The target is an ArsR family transcriptional regulator from Ferrovibrio.

Target sequence: MSSFDQTIAEHRRLAILRVLTKAPGHSANCSLLTDATNHLGVAGTRDQVRGDMRWLSDQGLVTLEELRHLLVARITQAGVDVAGGLSRRDGVKKPSPADSL

Starting minibinder sequence: DKEIDEALIDALFGSPGEYGAKDLGDPKDAEEVRKEARSLFYKAIKSGNKKDYEKVKKLFTKIYKKNKDKLSEEKQEQIKDYIEFFQYLINN

Modelled complex:
């Protein structure tokens, strides 16, 4: 994975967590997450988002379930803390004050 | 944070440019659907209760039934996936 690709993945992971904090039930399937993160201007294919969802689950930041062949993530409290900048996790972009505005 | 809300709305219900006359017929109807969707979405987030999740599911069901013959197969599947997702939220 290139340094550029790693930087994009870190940005996309933060976007995923932020979307999940606002989503109904703090949950979203991979289709919703892909569409929402692209609407935020963070590039990602369905496969890249699925990879990030699995990575985030391995870190304890989300839990995963499969529904109708779509991967569903639910954010954990640890994930909420990372999304809000209360905790730091290598592999997730650190939120800045500009991200909050 | 309002950017996140708009991204969720656009992902769930489409932007006016994506769903206008082609997907929902009259652009005026598409805008009315977006207004209703926004209201239901914010209410469901705020309350977190099953009754409000059911209202969102019903909205997607109406969109599907009213527009089935006008929607691409891809869009039909997307809407069915959202209907099932809100049913999952209701059950859990």
């Amino acid at each position: 994975m290139s340094s550029f690709d790693q930087t994009i993945a870190e940005h996309r992971r933060l976007a995923i967590l932020r979307v999940l904090t606002k989503a109904p039930g703090h949950s979203a399937n991979c289709s919703l997450l892909t569409d929402a993160t692209n609407h935020l201007g963070v590039a990602g294919t369905r496969d890249q988002v699925r990879g990030d969802m699995r990575w985030l689950s391995d870190q304890g930041l989300v839990t995963l379930e499969e529904l109708r062949h779509l991967l569903v993530a639910r954010i954990t409290q640890a994930g909420v803390d990372v999304a809000g900048g209360l905790s730091r996790r290598d592999g997730v972009k650190k939120p800045s004050p500009a991200d909050s505005l | 944070d309002k950017e996140i809300d708009e991204a969720l709305i656009d992902a769930l219900f489409g932007s006016p440019g994506e769903y206008g006359a082609k997907d929902l017929g009259d652009p005026k109807d598409a805008e009315e659907v977006r207004k209703e969707a926004r209201s239901l979405f914010y209410k469901a987030i705020k309350s977190g209760n099953k009754k409000d999740y059911e209202k969102v599911k019903k909205l997607f069901t109406k969109i599907y039934k009213k527009n089935k013959d006008k929607l691409s197969e891809e869009k039909q599947e997307q809407i069915k996936d959202y209907i099932e997702f809100f049913q999952y939220l209701i059950n859990n």

All structures and binding outcomes here were predicted by computer, not measured at the bench.

## Variant 1: Glu3→Pro and Gln78→Ser

The starting design was the first parent, meaning the best design so far. Its loop residue Glu3 lay against target Leu40, and Gln78, in helix 4, hydrogen-bonded to target Asp35. Together, Glu3→Pro and Gln78→Ser were flagged for a large predicted gain in affinity, and both were kept.

Pro3 only grazed target Leu40, as Ser78 did target Ser31 and Asp35. Nearby, however, binder Asp81 gained a hydrogen bond to target Ser31 and a backbone hydrogen bond with target Asn29. The smaller serine may have let helix 4 settle closer, though neither change was tested alone.

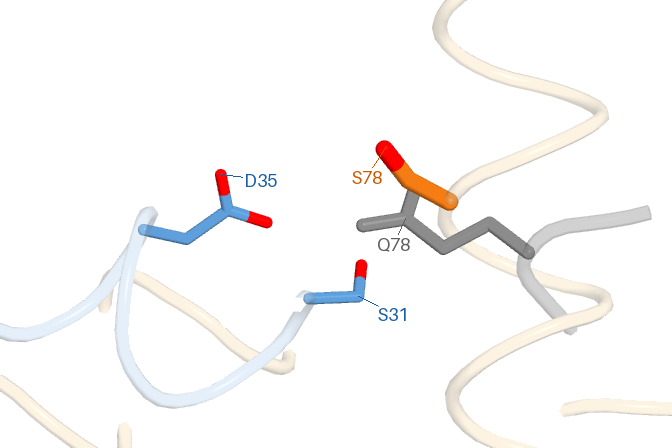
Gln78→Ser beside target Ser31 and Asp35, with the old side chain gray, the new one orange and target residues blue. These views use one predicted model apiece and draw its polar contacts as dashes; the text counts only contacts that most of the models share.

## Variant 2: Asp81→Ser

Besides those hydrogen bonds, binder Asp81 formed a salt bridge with target Arg46 and touched target Ser31 and Leu70. With Asp81→Ser introduced, binding was predicted to weaken, so the parent stayed.

Serine retained the backbone bond and the contact with target Leu70 but lost target Ser31 and Arg46. It probably lacked the reach and negative charge those partners favored.

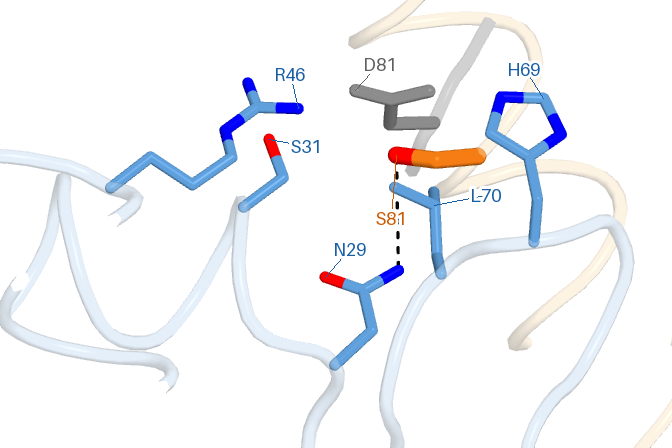
Asp81→Ser among target Asn29, Ser31, Arg46 and Leu70.

## Variant 3: Leu8→Arg and Leu12→Arg

In binder helix 1, Leu8 nestled among target Val19, Lys22, Ala23 and Leu32, and Leu12 also met target Leu32. The binder carrying Leu8→Arg and Leu12→Arg fell far short of the parent in predicted binding and was dropped.

It could not be placed reliably on the target. Burying a charge is costly, so arginines probably suited this largely hydrophobic patch poorly, although their separate effects are unknown.

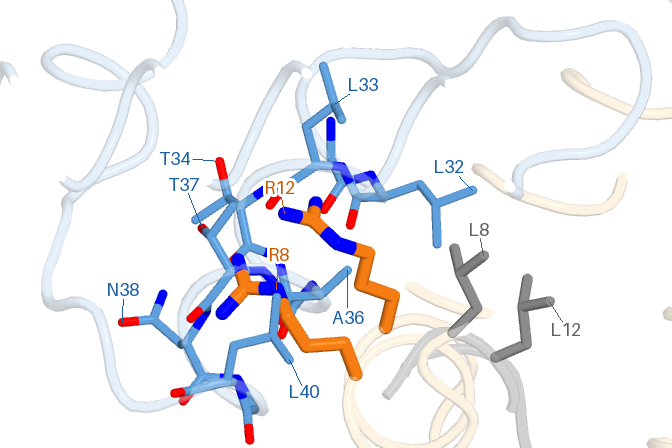
Leu8→Arg and Leu12→Arg, superimposed on the parent's pose, near target Leu32, Asp35, Ala36 and Leu40.

## Variant 4: Phe41→Ile

Binder Phe41, in helix 2, rested on Pro24 in a target loop. With Phe41→Ile, predicted binding went down, and phenylalanine was retained.

Isoleucine made no lasting contact with the target. Aromatic rings pack well against proline, and the shorter, branched side chain apparently could not bridge the gap, despite being hydrophobic too.

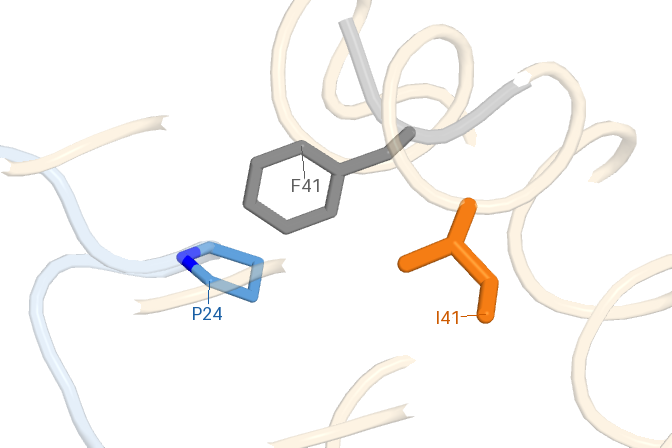
Phe41→Ile beside target Pro24.

## Variant 5: Ser78→Glu and Tyr88→Phe

Binder Ser78 brushed target Ser31 and Asp35. Farther along helix 4, Tyr88 hydrogen-bonded to target Glu65 and touched target Leu67 and Val72. The computed call on Ser78→Glu with Tyr88→Phe was worse binding, and neither was kept.

Glu78 found no steady partner, while Phe88 touched target Glu65 and Leu67 but had no hydroxyl for hydrogen bonding. Binder Asp81 lost its bonds to target Asn29 and Ser31, and new salt bridges from binder Glu77 and Asp81 to target Arg68 did not compensate. Either the longer, charged residue at 78 or the missing hydroxyl could have been responsible.

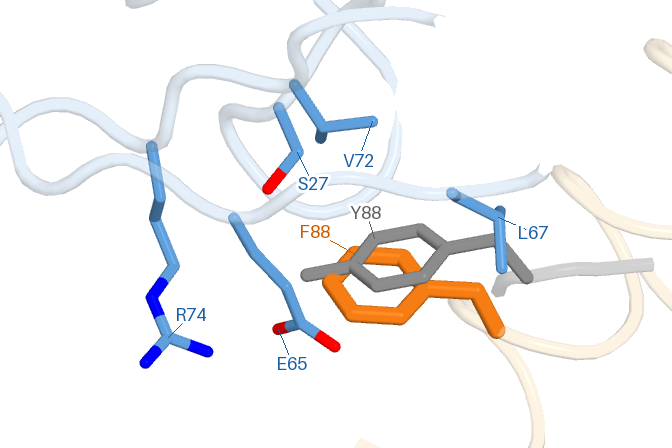
Tyr88→Phe near target Glu65, Leu67 and Val72.

## Variant 6: Ser15→Glu

Ser15, in a binder loop, only just reached target His39. For the Ser15→Glu variant, modelled binding was on par with that of the parent, which stayed in place.

Glutamate lay against target His39 and hydrogen-bonded to it. Such a bond may only repay the cost of displacing water and restraining a flexible side chain.

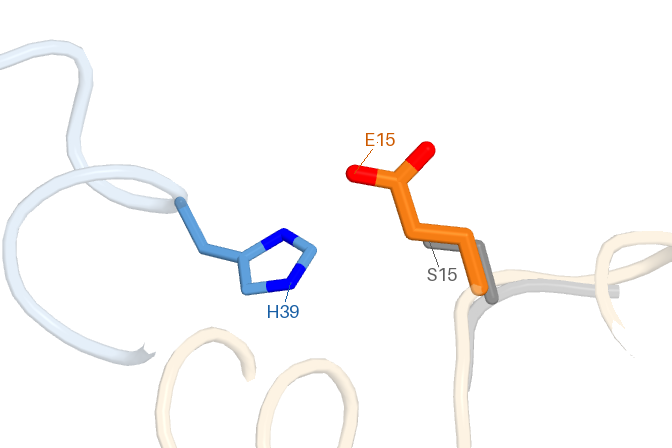
Ser15→Glu beside target His39.

## Variant 7: Phe86→Leu

Binder Phe86, in helix 4, was another ring against target Pro24. Phe86→Leu was flagged for a large predicted loss of affinity and was discarded.

Leucine had no stable target contact, though binder Asp10 gained a backbone hydrogen bond with target His39. As at binder position 41, the proline seemed to favor an aromatic ring's reach and flat face.

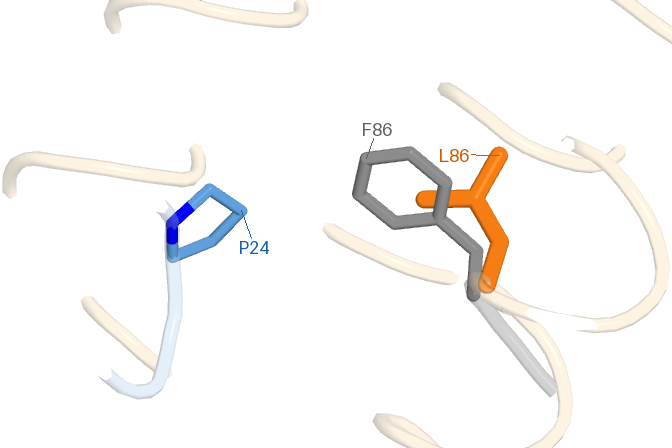
Phe86→Leu beside target Pro24.

## Variant 8: Lys2→Arg and Ala11→Arg

The binder's loop residue Lys2 skimmed target His39 and Leu40, while Ala11, in helix 1, sat against target Asp35 and Ala36. With Lys2→Arg and Ala11→Arg introduced, binding was expected to weaken greatly, and the parent stood.

No trustworthy bound arrangement emerged. The likelier culprit was Arg11, which would crowd the target helix where only a methyl group had fitted, but that change was not isolated.

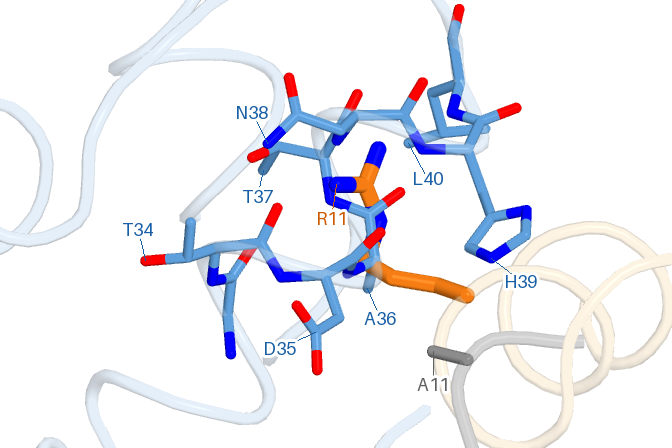
Ala11→Arg, superimposed on the parent's pose, near target Asp35, Ala36 and His39.

## Variant 9: Lys70→Leu

Binder Lys70, in helix 3, had no regular contact with the target. The binder carrying Lys70→Leu outperformed the parent in predicted binding and replaced it.

The leucine did not engage the target either. Elsewhere, binder Ala7 and Tyr82 gained contacts with target His39 and Asp35, respectively, while binder Ala11 and Tyr88 lost theirs with target Ala36 and Val72. These shifts did not clearly explain the gain.

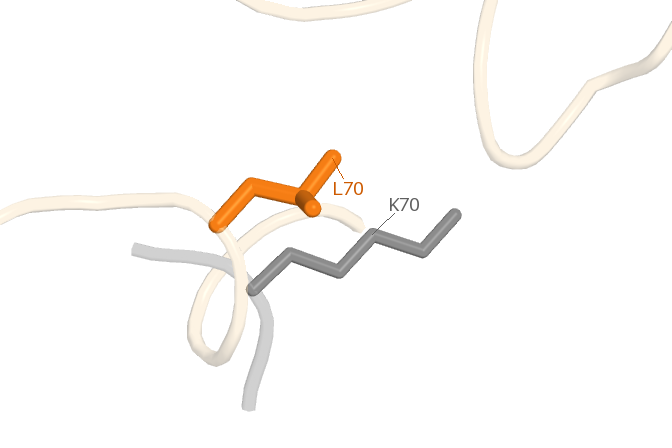
Lys70→Leu, with the old binder superimposed on the new pose and no target residue close enough to draw.

## Variant 10: Phe85→Leu

Binder Phe85, in helix 4, lay on the target strand residues Ser27 and Ala28. With Phe85→Leu, predicted binding went up, making this the new parent.

Leucine fitted against target Ala28, Asn29 and Val72, and the salt bridge with target Arg46 passed from binder Asp81 to Glu74. Its forked tip probably matched this strand surface better than a broad ring did.

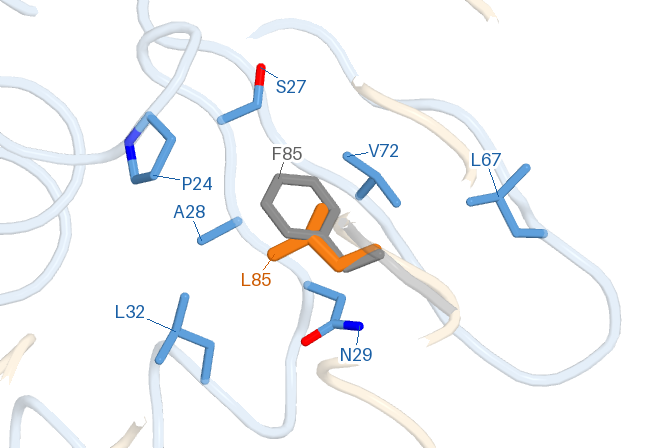
Phe85→Leu among target Ser27, Ala28, Asn29 and Val72.

## Variant 11: Asp5→Thr and Leu85→Phe

Binder Asp5, in helix 1, lightly touched target Lys22, and Leu85 held its new seat on target Ala28, Asn29 and Val72. The computed call on Asp5→Thr with Leu85→Phe was far worse binding, so both were dropped.

Thr5 still only brushed target Lys22. Phe85 met target Ser27, Ala28 and Leu32, giving up Asn29 and Val72. Undoing the previous gain probably contributed, and removing a negative charge near the lysine may have added to the loss.

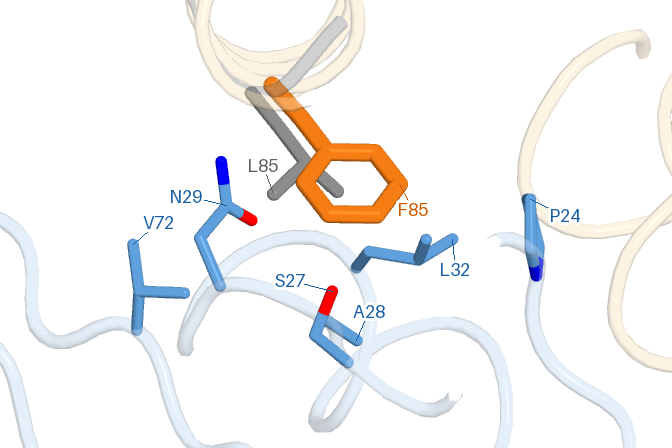
Leu85→Phe among target Ser27, Ala28, Asn29, Leu32 and Val72.

## Variant 12: Lys2→Asp and Pro27→Leu

Binder Lys2 grazed target His39 and Leu40, while Pro27, in another binder loop, had no steady target contact. For the variant with Lys2→Asp and Pro27→Leu, predicted binding was about level with the parent's, and neither was adopted.

Leu27 remained uninvolved, while binder Asp2 and Asp5 formed salt bridges with target Lys22. Charge pairs near a chain end may add little because water competes for them.

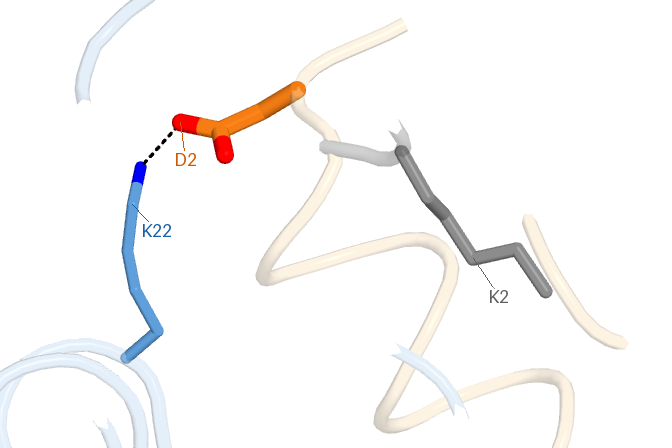
Lys2→Asp beside target Lys22, with the old binder superimposed on the new pose.

## Variant 13: Lys2→Asp and Ile4→Phe

Binder Lys2 made only its glancing contacts, whereas Ile4, in helix 1, packed among target Arg18, Val19, Lys22 and Leu40. Lys2→Asp with Ile4→Phe was flagged as making little difference to predicted affinity, and the parent remained.

Asp2 again paired with target Lys22. Phe4 lost that lysine but kept isoleucine's other partners. The ring seemed tolerated here, although the salt bridge could have masked a cost.

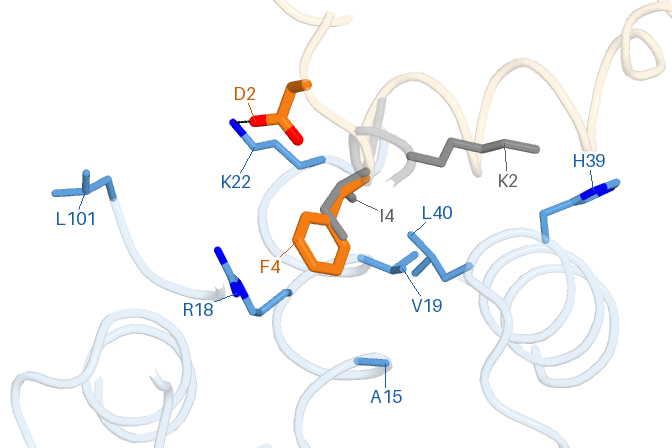
Lys2→Asp and Ile4→Phe near target Arg18, Val19, Lys22 and Leu40.

## Variant 14: Ile4→Phe and Glu84→Asp

Binder Ile4 occupied the same patch, and Glu84, in helix 4, leaned on target Leu70. With Ile4→Phe and Glu84→Asp introduced, binding was predicted to weaken sharply, and the pair was rejected.

This time Phe4 touched only target Arg18 and Leu40. Asp84 traded target Leu70 for a salt bridge with target Arg68, and binder Glu74 and Ser78 lost their bonds to target Arg46. Since Phe4 had been tolerated before, the shorter acid or the combination may have unsettled the fit.

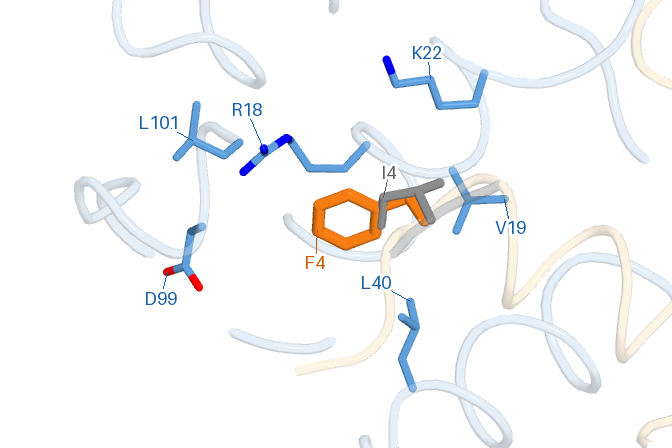
Ile4→Phe near target Arg18, Val19, Lys22 and Leu40.

## Variant 15: Val33→Ile and Leu85→Phe

Binder Val33, in helix 2, had no consistent target contact, while Leu85 touched target Ala28, Asn29 and Val72. The binder carrying Val33→Ile and Leu85→Phe greatly underperformed the parent in modelled binding and was set aside.

Ile33 gained no target partner, and Phe85 again shifted to target Ser27, Ala28 and Leu32. Binder Ser78 lost its hydrogen bonds to target Asp35 and Arg46. The recurring pattern pointed to Phe85, without excluding an effect of Ile33 within the binder.

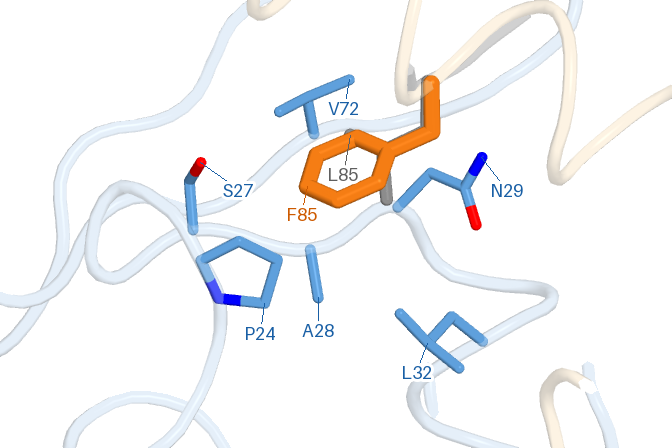
Leu85→Phe near target Ser27, Ala28, Asn29, Leu32 and Val72.

## Variant 16: Tyr53→Ser

Binder Tyr53, in helix 3, pressed against target Pro24 and hydrogen-bonded to the backbone of target Gly25. With Tyr53→Ser, predicted binding went down steeply, so tyrosine stayed.

Serine lost both interactions, and binder Glu74 and Ser78 also lost their polar bonds to the target. Tyrosine probably anchored this loop by supplying a ring and a far-reaching hydroxyl together.

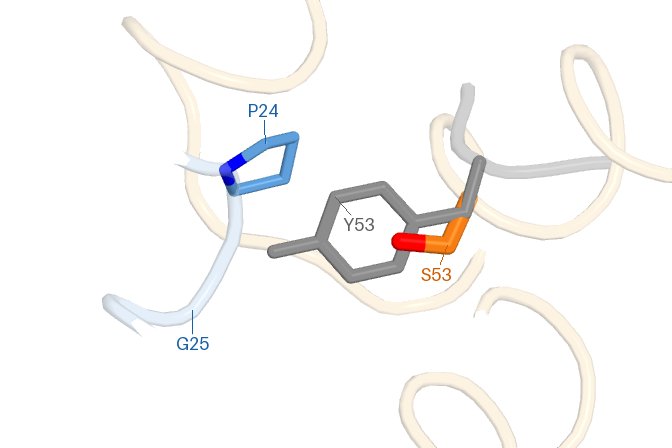
Tyr53→Ser beside target Pro24 and Gly25.

## Variant 17: Glu84→Asp and Leu85→Phe

Binder Glu84 touched target Leu70, and its neighbor Leu85 lay on target Ala28, Asn29 and Val72. The computed call on Glu84→Asp with Leu85→Phe was worse binding, and neither was carried forward.

Asp84 touched target Arg68, and Phe85 once more gave up target Asn29 and Val72, a likely source of the loss. Yet the drop was milder than in other pairings involving either change, suggesting that their effects depended on context.

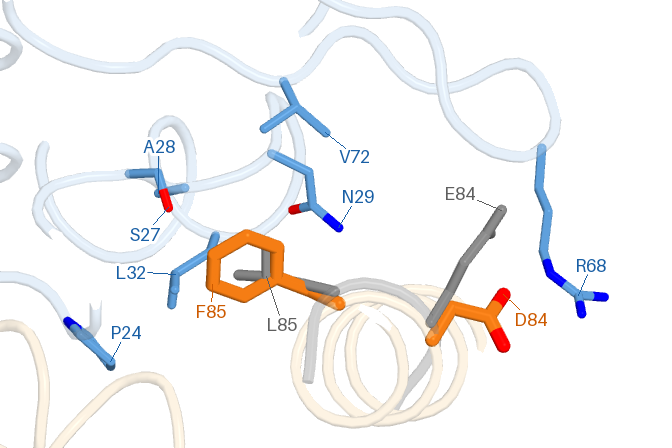
Glu84→Asp and Leu85→Phe near target Ala28, Asn29, Arg68 and Val72.

## Variant 18: Leu85→Val and Leu89→Met

Binder Leu85 sat on the target strands, and Leu89, a helical turn away, touched target Pro24. For the variant with Leu85→Val and Leu89→Met, predicted binding was far weaker than the parent's, and both were discarded.

Met89 still met target Pro24, but Val85 merely skimmed target Pro24 and Ser27. Binder Ile45 lost contact with that proline, and binder Tyr53 lost its bond to target Gly25. Valine was probably too short for the site, though methionine may also have disturbed its neighbors.

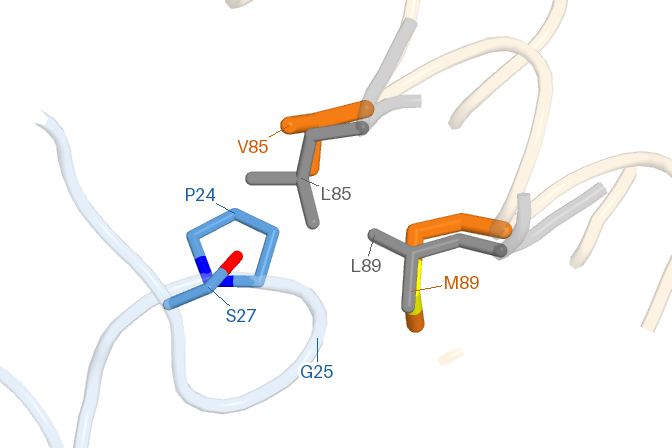
Leu85→Val and Leu89→Met near target Pro24, Gly25 and Ser27, with the old binder superimposed on the new pose.

## The overall design

Variant 10 was the best design, with far stronger predicted binding than the start. It carried Glu3→Pro, Lys70→Leu, Gln78→Ser and Phe85→Leu.

Final sequence: DKPIDEALIDALFGSPGEYGAKDLGDPKDAEEVRKEARSLFYKAIKSGNKKDYEKVKKLFTKIYKKNKDLLSEEKQESIKDYIELFQYLINN

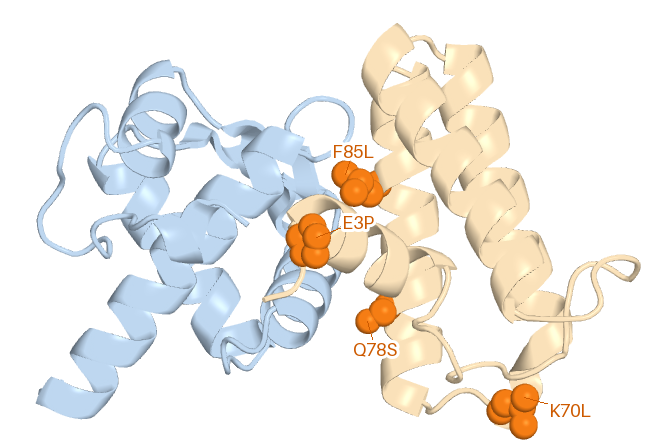
The final complex, with the target pale blue, the binder pale orange and side chains that differ from the start as orange spheres.

## What the predictions favored

The predictions favored aromatic rings around target Pro24, supplied by binder Phe41, Tyr53 and Phe86 and flanked by Ile45 and Leu89. On target Ala28, Asn29 and Val72, they preferred leucine at binder position 85. Binder helix 1 covered target Val19, Leu32 and Leu40 with hydrophobic Ile4, Leu8 and Leu12, alongside small Ala7 and Ala11.

Binder helix 4 supplied most of the polar contacts, with aspartate preferred to serine at position 81, beside target Asn29 and Ser31. Support for binder Ser78 by target Asp35 and Arg46, Glu84 on target Leu70, and Tyr88 bonded to target Glu65 came only from paired changes.

The predictions argued against removing the rings around the proline, putting arginines on the contact face of helix 1, or using phenylalanine or, less certainly, valine at position 85. Extra polar contacts from binder loop positions 2 and 15 brought no evident predicted benefit.